User: Here is a 79-residue minibinder and its target, a phage tail terminator protein from Bacillaceae.

Target: MVSTIDVVRFLRTEFPDLNIYPIEYPLNSPINSNLVAISGNTEAKADVYPIVVQIKVRDDHPSKAEATSLRFRTLLEEKTNFMIGDVQVILIKSQNPLPLYMGKDFDGYYLYSNNFRFMINEGVRE

Starting design: SFEEKLAKIGPELLEKEMGVEDPDAIVRVERKVGMNGSVLYDVKIILTSGETVFVIFLESGQVLVEYNGEYAIVEVDLN

Predicted structure:
């Protein structure tokens, strides 16, 4: 089963310049922080199954938040056959044609949501 | 060749599972090897509409068919 922290570690390797965290913003996190959450299917008895990985992008400028969202899409869209932790990711497809603008948070920062369906194969050991 | 076999089977599975038939589609087969030595065959079908379809053959014998956000997982006997 793929974990949220394994996805975060993968993305940090690909984007060492970005602040990426699982689930919640840490205390005193930078304005330009990005959150990763796994939402969707929790059944893990099948060898091949989908999960939804949501990446929430936050920034103090809407153009910066949009640009960061597009960087994630460029990496992930239609990517095939790679490992996250011990799990093979067969194929990634974005669920939206463009990053979804979510408005501003309480502090006035701009938020975008990016949802990707990861097709997972746990039939490949290690 | 095995890749030529997959290039024929891929579009057949697309039609069977998704009801999509395009005799002029471009079919490309790529064997991909992951860092742990895992192998899959990625059959990419480029429809005349410009849409891309994936038919991905796994070592287990399972096949993922993906089109336009819909997917199917089937088992195929390649012998």

How does the binder sit?

Model: Every structure and outcome here is predicted, and none comes from measurement. The binder lays a sheet against the target's strands and loops. Binder Phe54, Ile56, Leu58 and Leu64 cover a hydrophobic patch formed by target Ile90, Leu91 and Met119, while binder Tyr71 and Ile73 reach target Pro50 and Val48, respectively. Binder Glu66 forms salt bridges with target Lys93 and Arg117, and binder Lys32 hydrogen-bonds to target Thr80 and Asn81. Each mutant is compared with the baseline, the best design up to that point.

User: Is T52K deleterious to binding?

Model: No, it is predicted to be neutral. Binder Thr52 only grazes target Glu78 and Lys93. Lysine makes a salt bridge with that glutamate, but the cost of ordering a flexible side chain may cancel the benefit. Threonine stays.

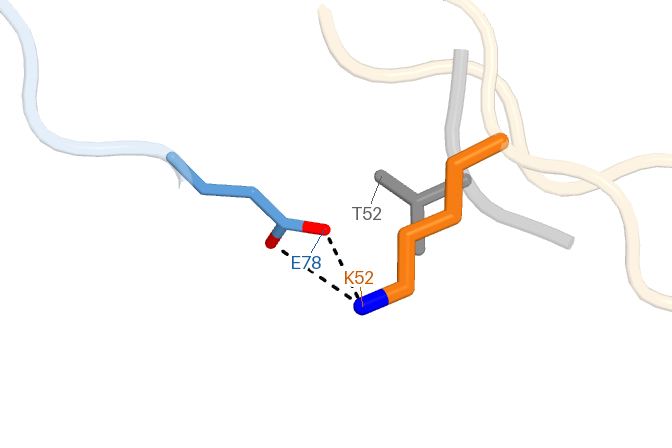
T52K beside target Glu78, with the old side chain gray, the new one orange and the target's residues blue. Only one of the repeated predictions is pictured each time, with dashes for its possible hydrogen bonds; some don't hold up in repeat predictions, and the text doesn't count them.

User: Is F54L a favourable change?

Model: No, the prediction is unfavourable. Binder Phe54, in the third strand, rests against target Glu78 and Leu91, which leucine hardly reaches. The broad ring probably fills space that leucine leaves open.

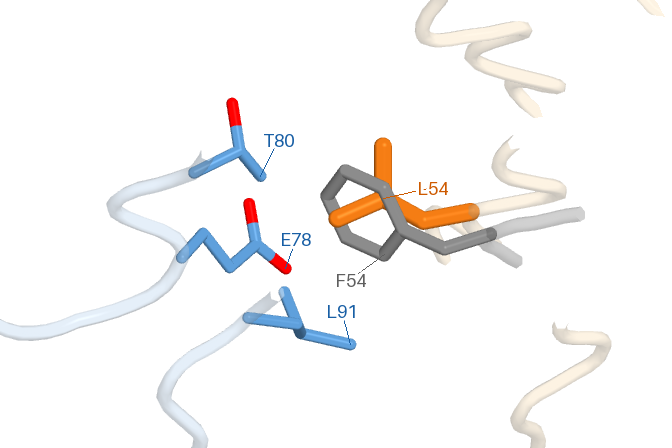
F54L with target Glu78, Thr80 and Leu91.

User: In what direction, if any, would V33F/L58W move binding?

Model: Downward, as modelled. Binder position 33 only brushes target Asn81 either way. Binder Leu58 lies against target Ile90, and tryptophan keeps that contact while adding target Val48. It may be too bulky, but neither mutation can be blamed alone.

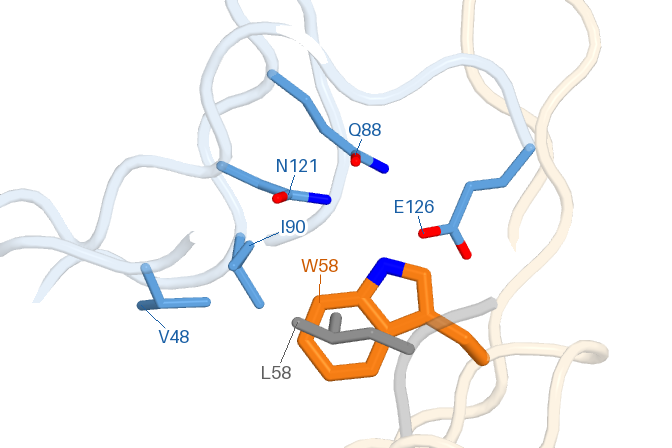
L58W with target Val48, Ile90 and their neighbours.

User: What verdict would you give L64A?

Model: Unfavourable; predicted binding goes down. Binder Leu64, in the fourth strand, nestles against target Leu91 and Met119. Alanine loses both and merely skims target Ile90, probably leaving a hollow in the hydrophobic patch.

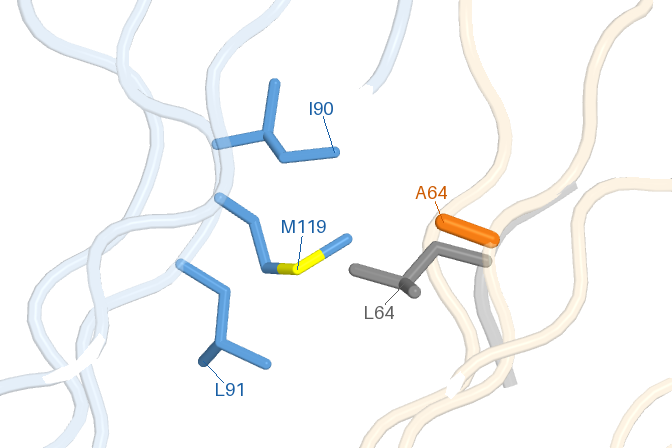
L64A with target Ile90, Leu91 and Met119.

User: What is the net effect of E70D?

Model: No net effect is predicted. Binder Glu70, in the fifth strand, has only a glancing contact with target Arg117, and the shorter aspartate has no consistent partner. There seems little to lose, and the baseline stands.

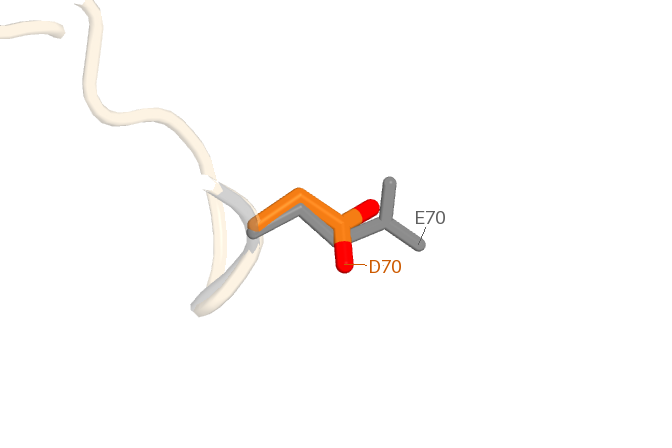
E70D, with no target residue near enough to be drawn.

User: Is N36D/F54L deleterious?

Model: Yes, it is predicted to be. Binder loop position 36 leans on target Met83 as either residue, while leucine at 54 keeps target Glu78 but loses Leu91. Since F54L also hurts alone, it is the likely cause, and N36D does not rescue it.

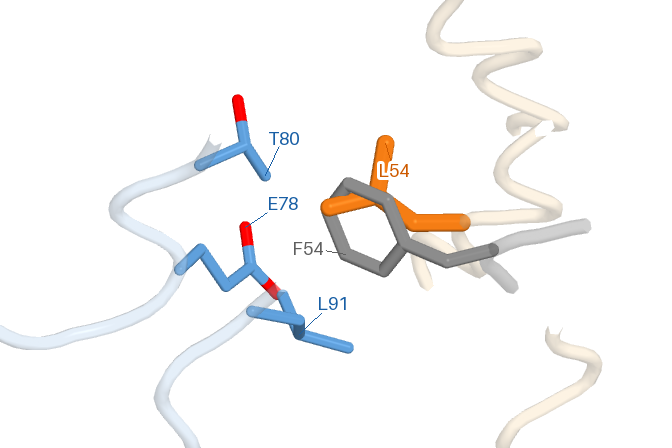
F54L in the double mutant, with target Glu78, Thr80 and Leu91.

User: Would L64I favour binding?

Model: No, it is computed to be unfavourable. Isoleucine contacts target Val48 and Ile90 in place of Leu91 and Met119, and binder Glu66 loses its salt bridge to target Lys93. The two residues are equal in size, so where the side chain branches appears to matter.

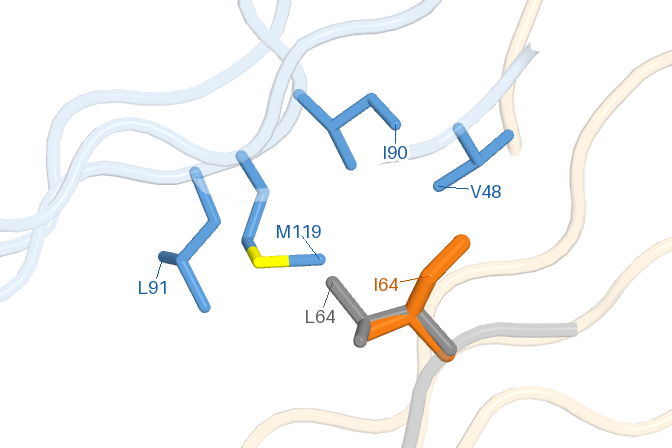
L64I with target Val48, Ile90, Leu91 and Met119.

User: Which way would I73K move binding?

Model: Sharply downward, by prediction. Binder Ile73, in the fifth strand, covers target Val48. Lysine trades this for a salt bridge with target Asp47, while binder Glu66 loses its bridge to target Arg117. The new charge pair seems a poor substitute for what is lost.

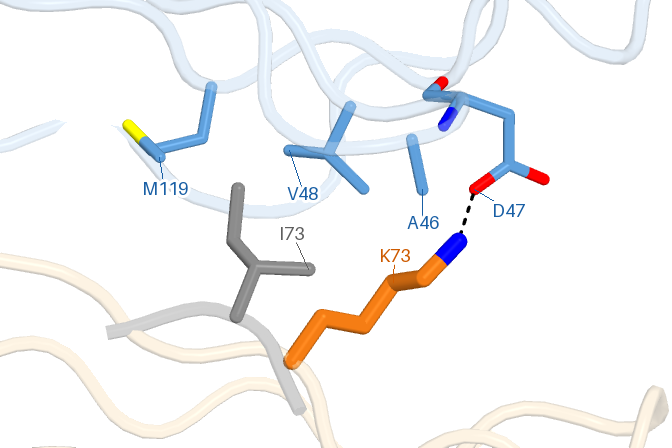
I73K with target Ala46, Asp47, Val48 and Met119.

User: What is your verdict on I56M?

Model: Neutral; predicted binding is flat. Binder Ile56, in the third strand, touches target Ile90 and Leu91, whereas methionine touches target Thr80 and Ile90. This looks like an even exchange, and isoleucine stays.

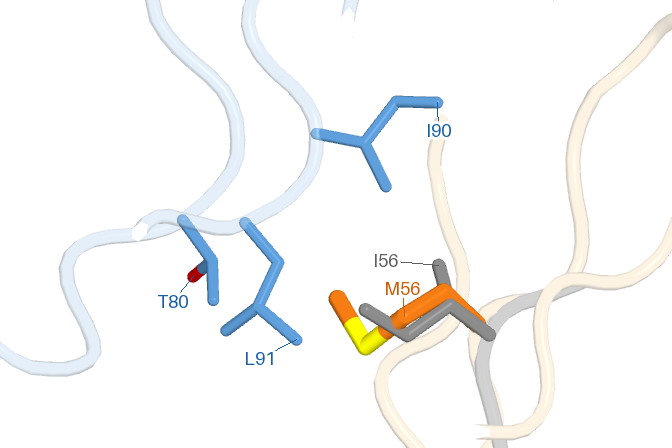
I56M with target Thr80, Ile90 and Leu91.

User: What is the net effect of D42S/E66R?

Model: A large predicted loss, and the binder can no longer be placed reliably. Binder Asp42 scarcely meets target Thr80, but binder Glu66 lies on target Leu91 and pairs with target Lys93 and Arg117. Arginine would plausibly repel those positive charges, although this mutant does not separate the mutations.

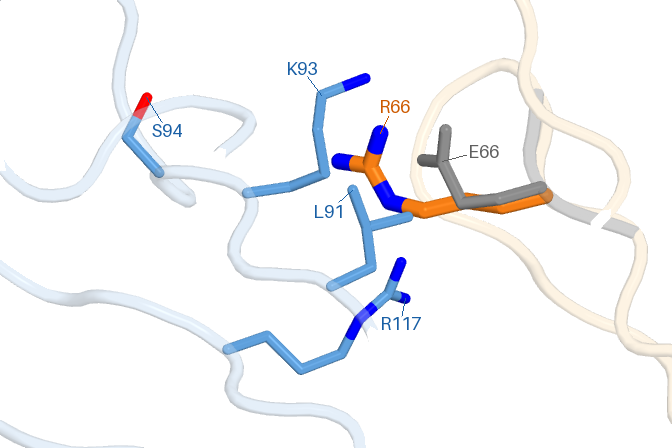
E66R laid onto the earlier design's pose, with target Leu91, Lys93, Ser94 and Arg117.

User: Does S38V harm binding?

Model: No, it is modelled as neutral. Binder Ser38, in the second strand, sits at the fringe of target Asn81 and Gln88. Valine contacts target Val124 and gains a backbone hydrogen bond to target Asn81. The contacts do not explain the lack of benefit, and serine stays.

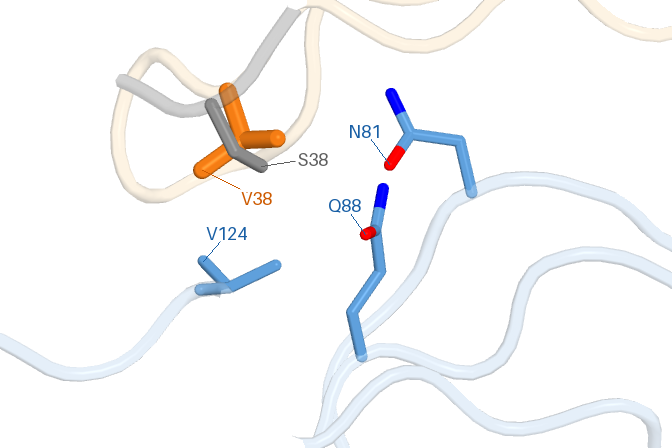
S38V with target Asn81, Gln88 and Val124.

User: Is G69M a favourable change?

Model: Yes, it is predicted to be favourable, and it enters the baseline. Binder Gly69, in a loop, offers just a backbone hydrogen bond to target Arg117. Methionine preserves it and lies along target Lys93, Gln95 and Arg117. Those polar side chains have hydrocarbon stems, which likely suit a flexible, nonpolar partner.

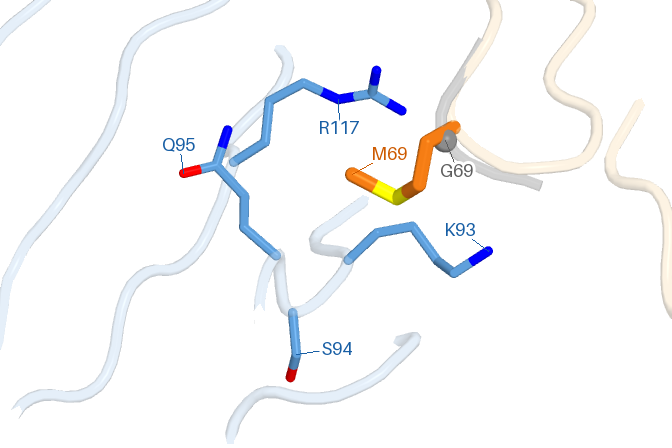
G69M with target Lys93, Ser94, Gln95 and Arg117.

User: In what direction would L40F move binding?

Model: Downward, in the prediction. Binder Leu40, in the second strand, meets target Asn81, and phenylalanine adds target Gln88. Other contacts rearrange: binder Asp42 gains a hydrogen bond to target Asn81, but binder Lys32 loses its backbone bond there, and binder Leu64 leaves target Leu91. The ring may be nudging the sheet out of position.

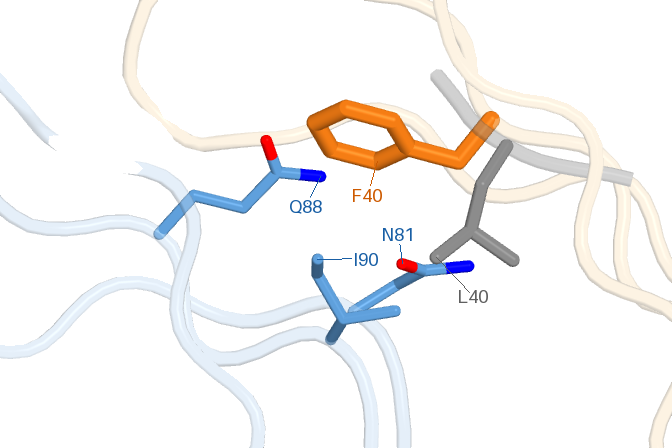
L40F with target Asn81, Gln88 and Ile90.

User: What verdict does I73V get?

Model: Neutral; computed binding holds level. Valine retains isoleucine's contact with target Val48 and adds target Lys45. Unlike lysine, it keeps a branched hydrophobic group here, which appears sufficient. The baseline keeps isoleucine.

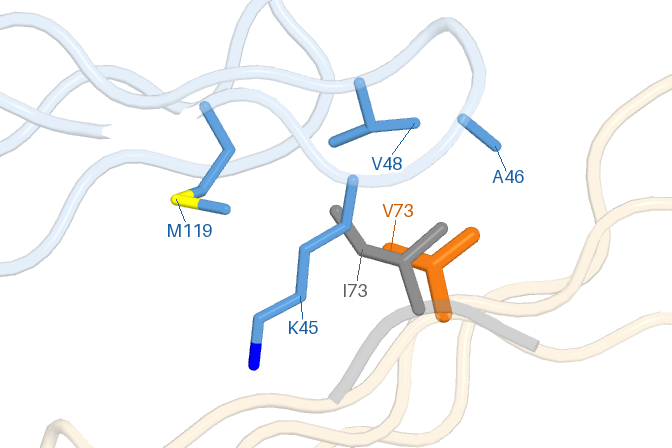
I73V with target Lys45, Ala46, Val48 and Met119.

User: What is the net effect of G34N?

Model: A net gain in predicted binding, so it is carried forward. Binder Gly34, in the first strand, hardly engages target Asn81. Asparagine hydrogen-bonds to that residue and settles against both it and target Met83. A small amide seems well matched to this partly polar surface.

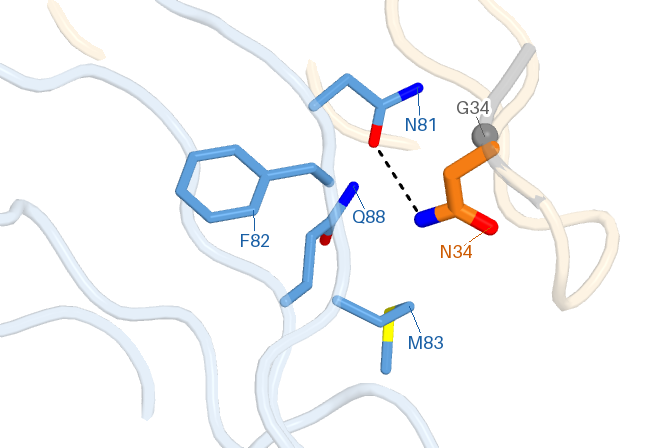
G34N with target Asn81, Phe82, Met83 and Gln88.

User: Is L40N/Q62V deleterious?

Model: No, it is predicted to be advantageous, and both mutations join the baseline. Binder Leu40 contacts target Asn81 and Ile90; asparagine keeps the former and hydrogen-bonds to target Gln88. Binder Gln62, in the fourth strand, only skims target Asp47 and Val48, whereas valine rests on target Ala46. Binder Asp42 also gains a hydrogen bond to target Thr80. Either mutation, or both, could account for the gain.

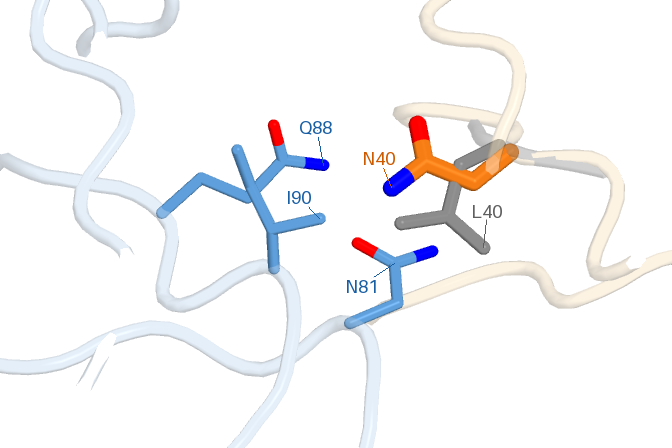
L40N with target Asn81, Gln88 and Ile90.

User: Is V39L favourable?

Model: It is predicted to be neither favourable nor harmful. Binder position 39, in the second strand, makes only marginal contact with target Asn81 as either residue, so it probably contributes little. Valine stays.

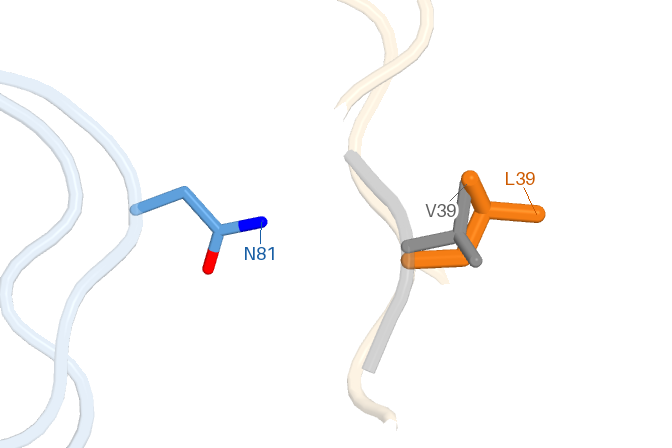
V39L with target Asn81.

User: Which way, if any, would L64R move binding?

Model: Steeply downward, as computed. In the baseline, binder Leu64 fits among target Ile90, Leu91 and Met119. With arginine, no dependable bound arrangement emerges, presumably because burying a charge among those nonpolar groups is costly.

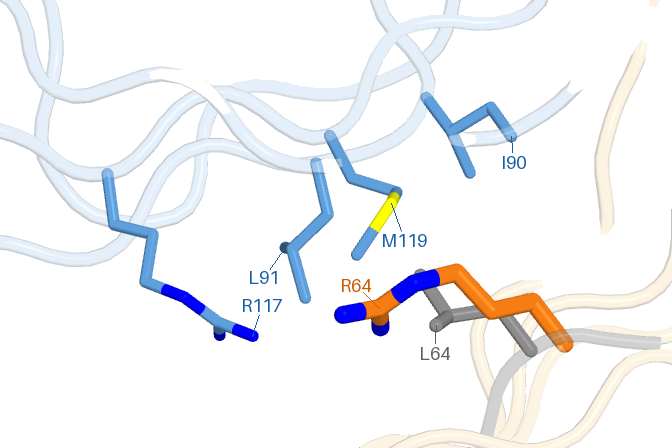
L64R with target Ile90, Leu91, Arg117 and Met119.

User: What verdict would you give L58S?

Model: Strongly unfavourable; expected binding falls a long way. Binder Leu58, in the third strand, presses against target Ile90 and Asn121, while serine holds no lasting contact. The small polar group likely leaves this side of the hydrophobic patch uncovered.

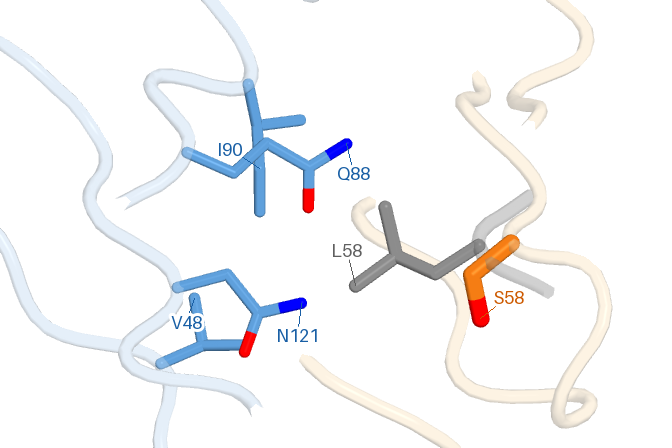
L58S with target Val48, Gln88, Ile90 and Asn121.

User: Which design comes out best overall?

Model: The one carrying G34N/L40N/Q62V/G69M. It is predicted to bind far better than the start, with a confidently modelled interface.

Final design: SFEEKLAKIGPELLEKEMGVEDPDAIVRVERKVNMNGSVNYDVKIILTSGETVFVIFLESGVVLVEYNMEYAIVEVDLN

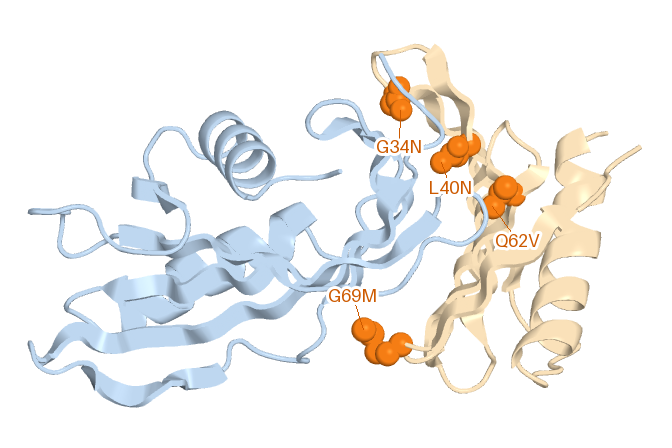
The whole final complex, with the target pale blue, the binder pale orange and the side chains that differ from the start as orange spheres.

User: What does this target want from a binder?

Model: The predictions favour a closely fitted hydrophobic centre over target Ile90, Leu91 and Met119. On the binder, that means phenylalanine at 54, isoleucine or methionine at 56, and leucine at 58 and 64. Beside it, they favour isoleucine or valine at binder position 73 against target Val48, and keeping binder Glu66 opposite target Lys93 and Arg117.

The predicted gains lie around that centre: binder Met69 along target Lys93 and Gln95, binder Asn34 bonding to target Asn81, and, as a pair, binder Asn40 and Val62 facing target Gln88 and Ala46.

The predictions argue against shrinking binder positions 54, 58 or 64, changing the branching at 64, placing a positive charge at 64 or 73, and putting phenylalanine at 40. Arginine at 66 and tryptophan at 58 are also suspect, though each appears only alongside another mutation. An added contact, as at binder positions 38 and 52, does not by itself raise predicted binding.